User: The target is a pentapeptide repeat-containing protein from Cronobacter sakazakii.

Target sequence: MYGSDLYGANLRGANLSGADLRGADLSVADLSGADLCGADLRGADLRGADLRGADLRGADLCGADLRGADLSGADLSGADLSGANLCGADLRGADLCGANLRGADLRGADLSGANLRGADLSDANLRGADLSDANLRGADLRGADLYGANLYGSDLRGANLPD

Starting minibinder: DKVLSVNIAPADGGNVYMFVNFKEPLSEEEAKKEMEKELKKYGLSMSDVKSLKFTPKGLMMIAEVPADKVKPPQ

Reply: All structures here, and all verdicts on whether binding rises, falls or holds, are computed rather than measured.

User: The binder's A9, in strand 1, has no known contacts, since the starting design cannot be placed reliably on the target. Does A9R bring about stronger binding?

Reply: No, predicted binding weakens. The variant has no reliable pose either, so contacts cannot explain the drop. The starting sequence remains the working design.

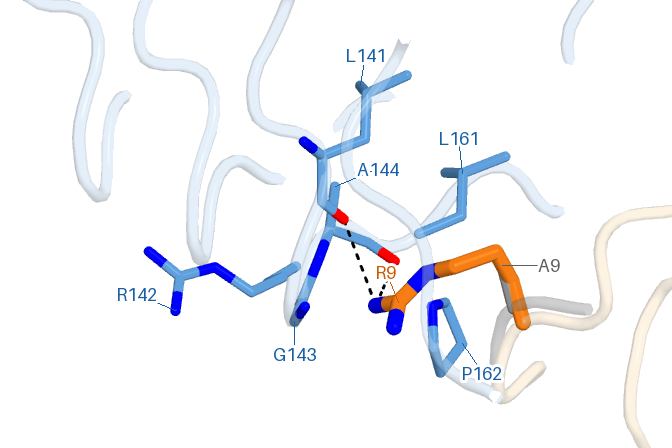
A9R near the target's R142, L161 and P162, with the old binder overlaid on the new pose, the old side chain gray, the new one orange and target residues blue. In every panel, a dashed line is a polar contact in that particular model; only those that persist from model to model count as bonds in the text.

User: Sort N7S with K53Y, in strands 1 and 3, into stronger binder, weaker binder or no change.

Reply: Weaker binder, by prediction. Without a trustworthy pose, neither the shorter polar side chain nor the lost positive charge can be blamed. Both mutations are dropped.

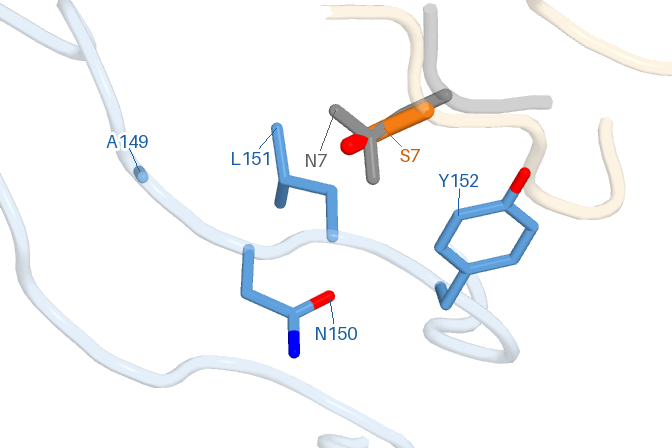
N7S beside the target's A149, N150, L151 and Y152.

User: How would I8A with F22L, shrinking hydrophobic residues in strands 1 and 2, change the interaction?

Reply: It likely wouldn't change it. The modelled placement stays uncertain, which says little about either side chain, and the pair is not kept.

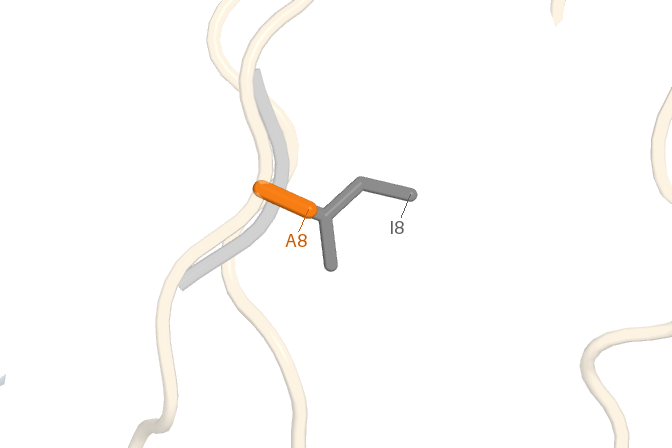
I8A, with no target residue near enough to draw.

User: Would D12W, N21W and K53I together help or hurt? They replace polar residues in strands 1, 2 and 3.

Reply: Hurt, the predictions say. The added hydrophobic surface yields no definite binding mode, and all three are discarded.

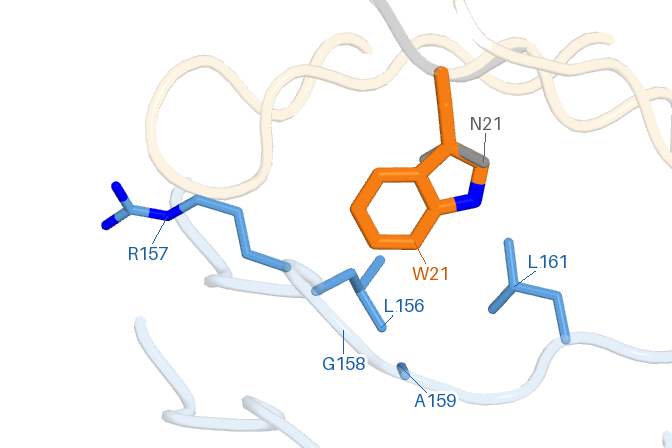
N21W near the target's L156, R157 and L161, with the old binder superimposed on the new pose.

User: Is the L59M variant, in strand 4, a stronger binder than the working design?

Reply: No, it is predicted to be about equivalent. This conservative swap leaves the pose unresolved, and L59 stays.

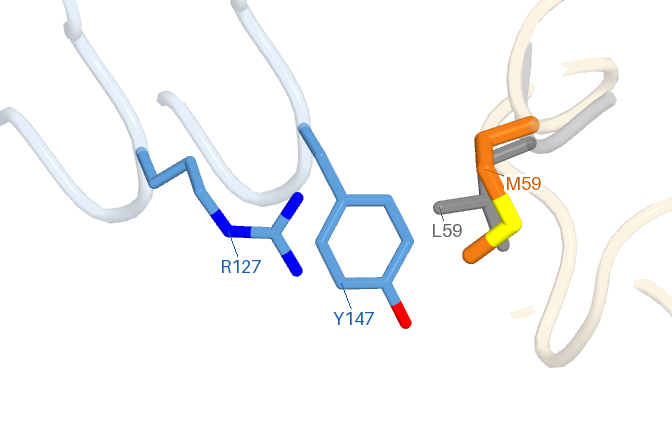
L59M with the target's R127 and Y147.

User: Does K53F alone, in strand 3, strengthen binding?

Reply: No, computed binding weakens, so K53 stays. Every variant so far that removes this lysine fares worse. Its charge may be useful, though there is no dependable pose to show why.

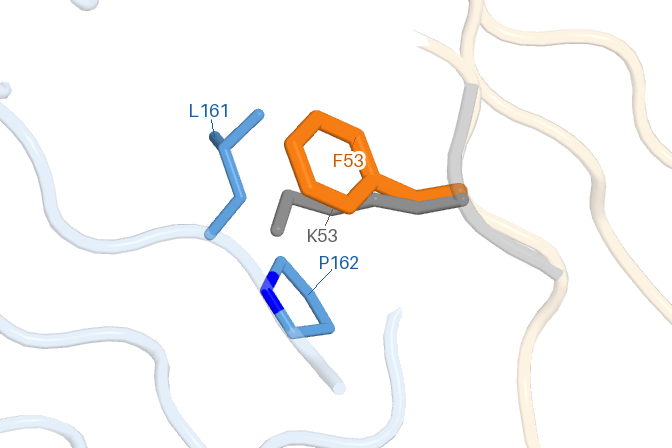
K53F beside the target's L161 and P162.

User: Which bin fits I8V and A11R in strand 1, combined with F19L in strand 2: stronger, weaker or unchanged?

Reply: Weaker, as modelled. The placement is still doubtful and the three effects cannot be separated. None carries forward.

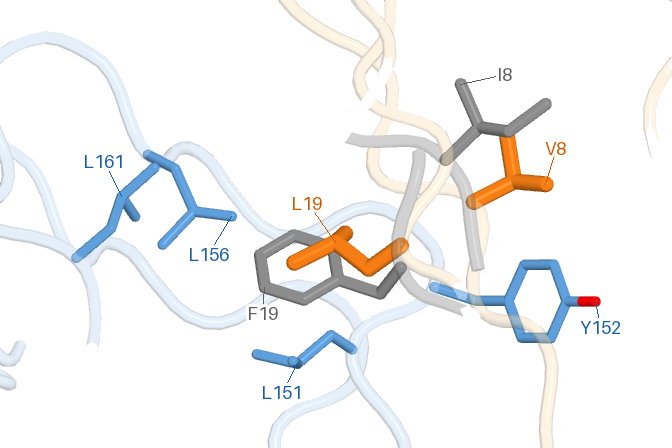
F19L and I8V with the target's L151, Y152, L156 and L161.

User: How would K57G, in a binder loop, change the interaction?

Reply: It is expected to leave it much the same. Trading a charge for flexibility here produces no convincing pose, and K57 is retained.

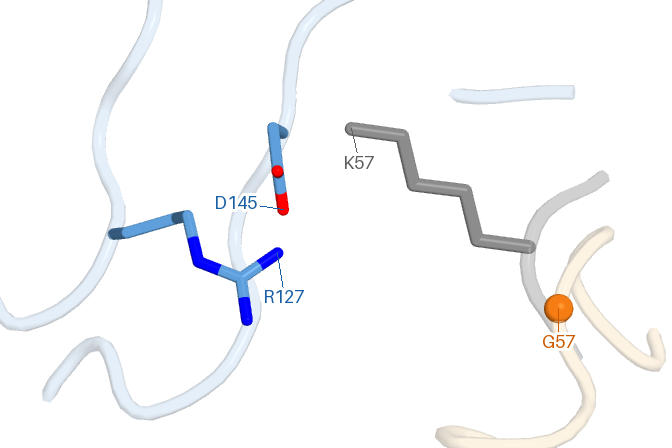
K57G near the target's R127 and D145.

User: Would P10F, in strand 1, help or hurt? Like the other starting residues, P10 has no established partner.

Reply: Help, and by a large predicted margin. The binder now takes a defined position. F10 lies against the target's G153 and D155, and its backbone hydrogen-bonds with the backbone of S154 and L156.

Proline has no amide hydrogen to donate and restricts the backbone, so removing it probably lets strand 1 pair with this target loop. How much the phenyl ring itself adds is unclear. P10F enters the working design.

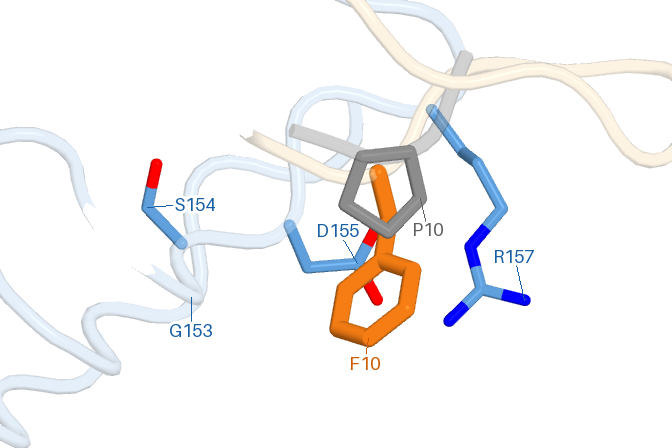
P10F alongside the target's G153, S154, D155 and R157.

User: The binder's N21, in strand 2, rests against the target's Y147, while P72, in a loop, has no persistent target contact. Is the variant with N21F and P72E a stronger binder?

Reply: Yes, it is predicted to be stronger, and both are kept. F21 touches L146 as well as Y147, while E72 makes no lasting contact. Elsewhere, the binder's I8 meets Y152, M60 meets P162, and T55 replaces P56 against D163. N7 loses a hydrogen bond to the target's A149 backbone.

A phenyl ring plausibly suits this hydrophobic patch better than an amide, though it is not tested apart from P72E. The earlier variant containing N21W fared worse, but it still had P10 and carried other mutations.

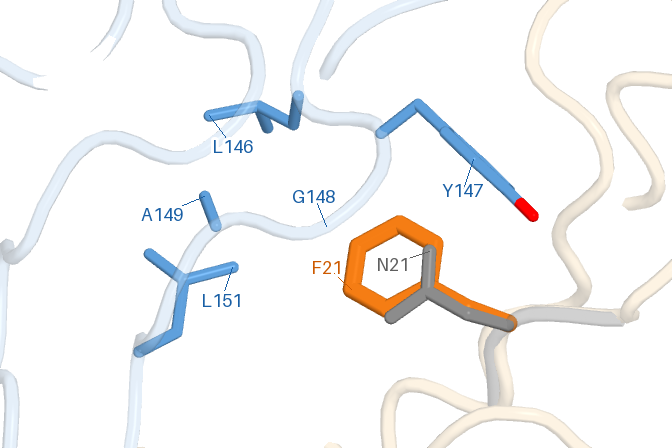
N21F with the target's L146, Y147 and L151.

User: The binder's M60, in strand 4, now leans on the target's P162. Does M60F bring about stronger binding?

Reply: No, binding weakens in the prediction, and M60 stays. F60 still touches P162, but the binder's I8 leaves Y152, and P56 displaces T55 at D163. In this setting, the rigid ring may shift the binder slightly where flexible methionine adapts.

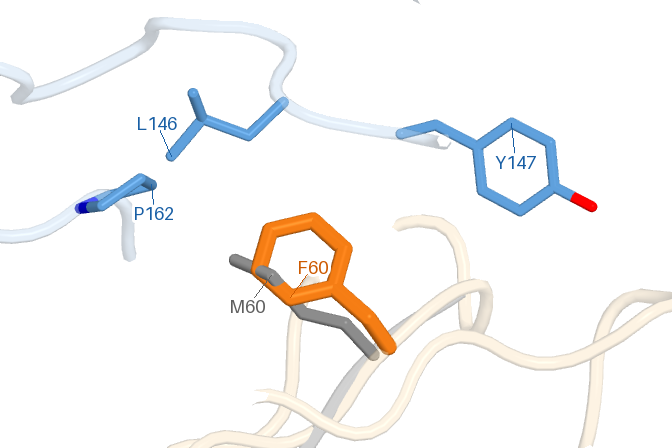
M60F among the target's L146, Y147 and P162.

User: In strand 2, the binder's F19 contacts the target's L151 and L156. In strand 3, K53 only grazes L161, P162 and D163, and T55 sits against D163. Sort F19W with K53R and T55S: stronger, weaker or no change?

Reply: Stronger binder, by prediction, and all three join the working design. W19 keeps L151 and L156 and extends to L146, L161 and P162. R53 lies along L161 and forms a salt bridge with D163, while S55 hydrogen-bonds to the D163 backbone. The binder's F21 also gains L151, although N7 loses contact with N150 and I62 loosens from L161.

The larger indole seems to cover the leucine cluster more fully. Arginine preserves the positive charge missing from the weaker variants with tyrosine, isoleucine or phenylalanine at 53. Still, no single mutation can claim the gain.

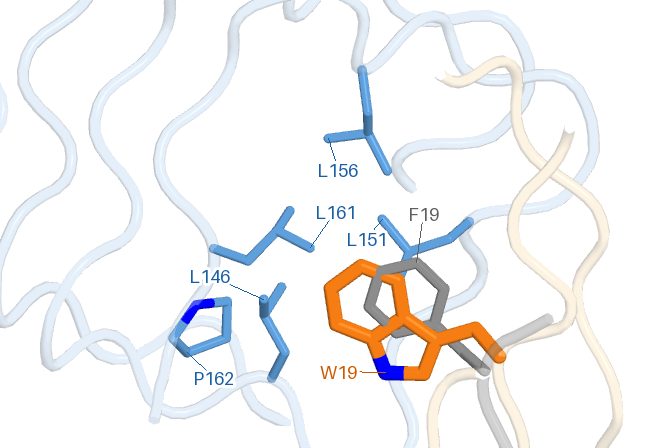
F19W amid the target's L146, L151, L156, L161 and P162.

User: The binder's N7, in strand 1, touches the target's L151 and hydrogen-bonds to the backbone of L151 and Y152. I62, in strand 4, just brushes L161. How would N7I with I62Y change the interaction?

Reply: It would weaken it sharply, according to the predictions. The binder no longer has a reliable pose, so both are rejected. Isoleucine cannot make asparagine's side-chain hydrogen bonds, and tyrosine may crowd the area near L161. Either could be responsible. The variant containing N7S was also weaker, but it too carried a second mutation.

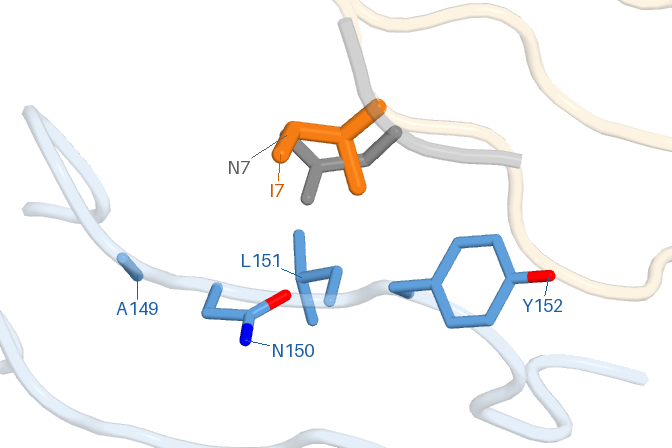
N7I next to the target's A149, N150, L151 and Y152.

User: The binder's Y17, in strand 2, lies on the target's L156 and L161. Would Y17W help or hurt?

Reply: Hurt, as computed, so Y17 remains. W17 reaches the same leucines and nothing new, while the binder's F21 loses L151 and M60 loses P162. The extra bulk may nudge neighbouring side chains out of place.

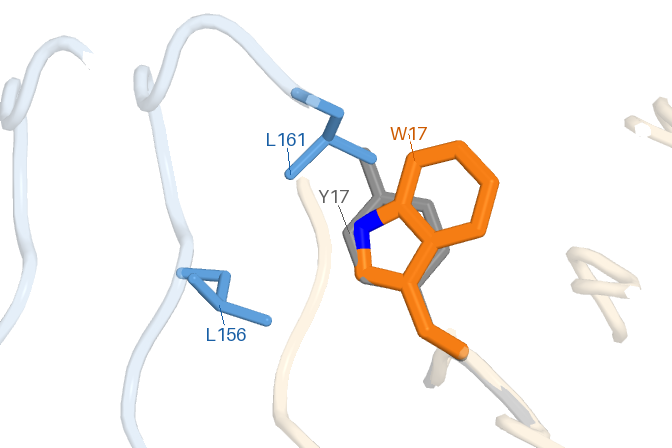
Y17W against the target's L156 and L161.

User: Back at the binder's M60, which contacts P162, is the M60I variant a stronger binder?

Reply: No, it is predicted to be weaker and is set aside. I60 touches the target's Y147 instead of P162. The binder's W19 loses L161, F21 trades L146 and L151 for G148 and A149, and N7 regains N150. The shorter, branched side chain appears to rearrange the interface, drawing the aromatic rings partly off the leucines.

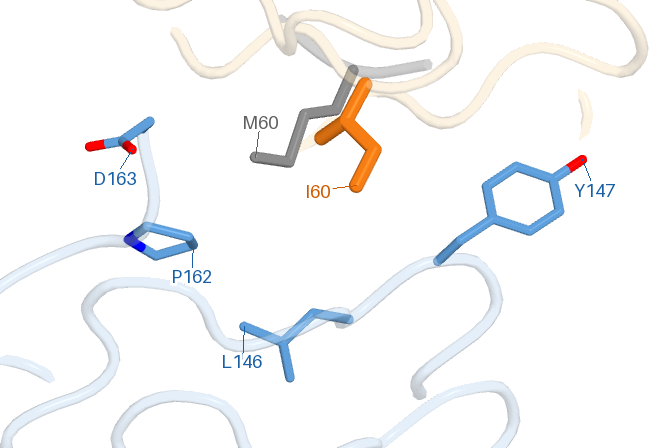
M60I with the target's L146, Y147, P162 and D163.

User: The binder's loop residues E24 and L44 have no consistent target contact, and M60 still rests on P162. Do E24K, L44A and M60F together bring about stronger binding?

Reply: No, predicted binding roughly matches the working design, which stays unchanged. K24 and A44 do not engage the target steadily. F60 touches P162 and D163, and the binder's K23 gains a hydrogen bond from its backbone to Y147.

M60F alone was unfavorable on an earlier working design. Either the loop mutations or the changes adopted since may offset that cost, so phenylalanine seems tolerable in some settings without offering an advantage.

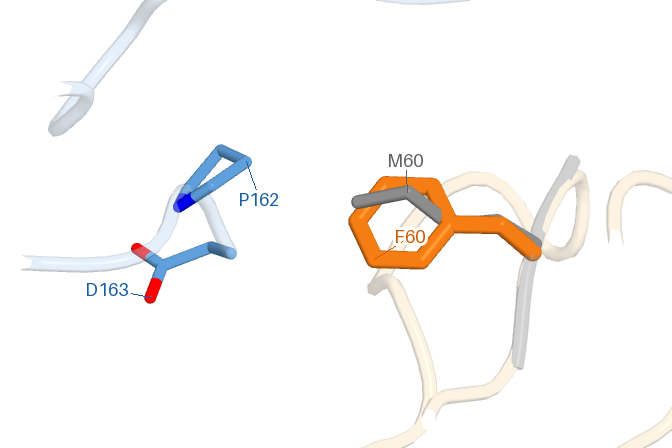
M60F beside the target's P162 and D163.

User: Which design is best overall, and what does this target want from a binder?

Reply: The best carries P10F, F19W, N21F, K53R, T55S and P72E. It has a well-defined modelled interface and is predicted to bind far better than the start.

Final sequence: DKVLSVNIAFADGGNVYMWVFFKEPLSEEEAKKEMEKELKKYGLSMSDVKSLRFSPKGLMMIAEVPADKVKEPQ

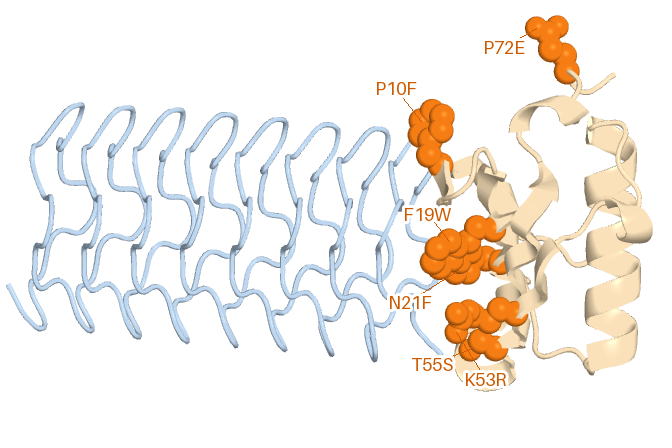
The whole final complex, with the target pale blue, the binder pale orange and side chains that differ from the start as orange spheres.

The predictions favor a binder that grips the loops between the target's L146 and D163, with strand 1 free to hydrogen-bond along them. The clearest gain comes from phenylalanine in place of proline at binder position 10, where the backbone pairs with S154 and L156. The binder's I8 pairs with G153, while the side chains of N7 and D12 bond to target backbone, suggesting polar residues at 7 and 12.

On strand 2, they favor aromatics sized to the hydrophobic patch: tyrosine at 17 over L156 and L161, tryptophan at 19 across the leucine cluster and P162, and phenylalanine at 21 against L146, Y147 and L151. The binder's L4 and L59 also flank Y147. Flexible methionine at 60 suits P162, and arginine at 53 with serine at 55 complements D163. The preferences at 19, 21, 53 and 55 rest largely on combined mutations.

The predictions argue against proline at 10, tryptophan at 17, isoleucine at 60, an uncharged hydrophobic residue at 53, and N7I together with I62Y. Phenylalanine at 60 is neutral at best, and extra bulk is favored only where it reaches more of the target without displacing its neighbours.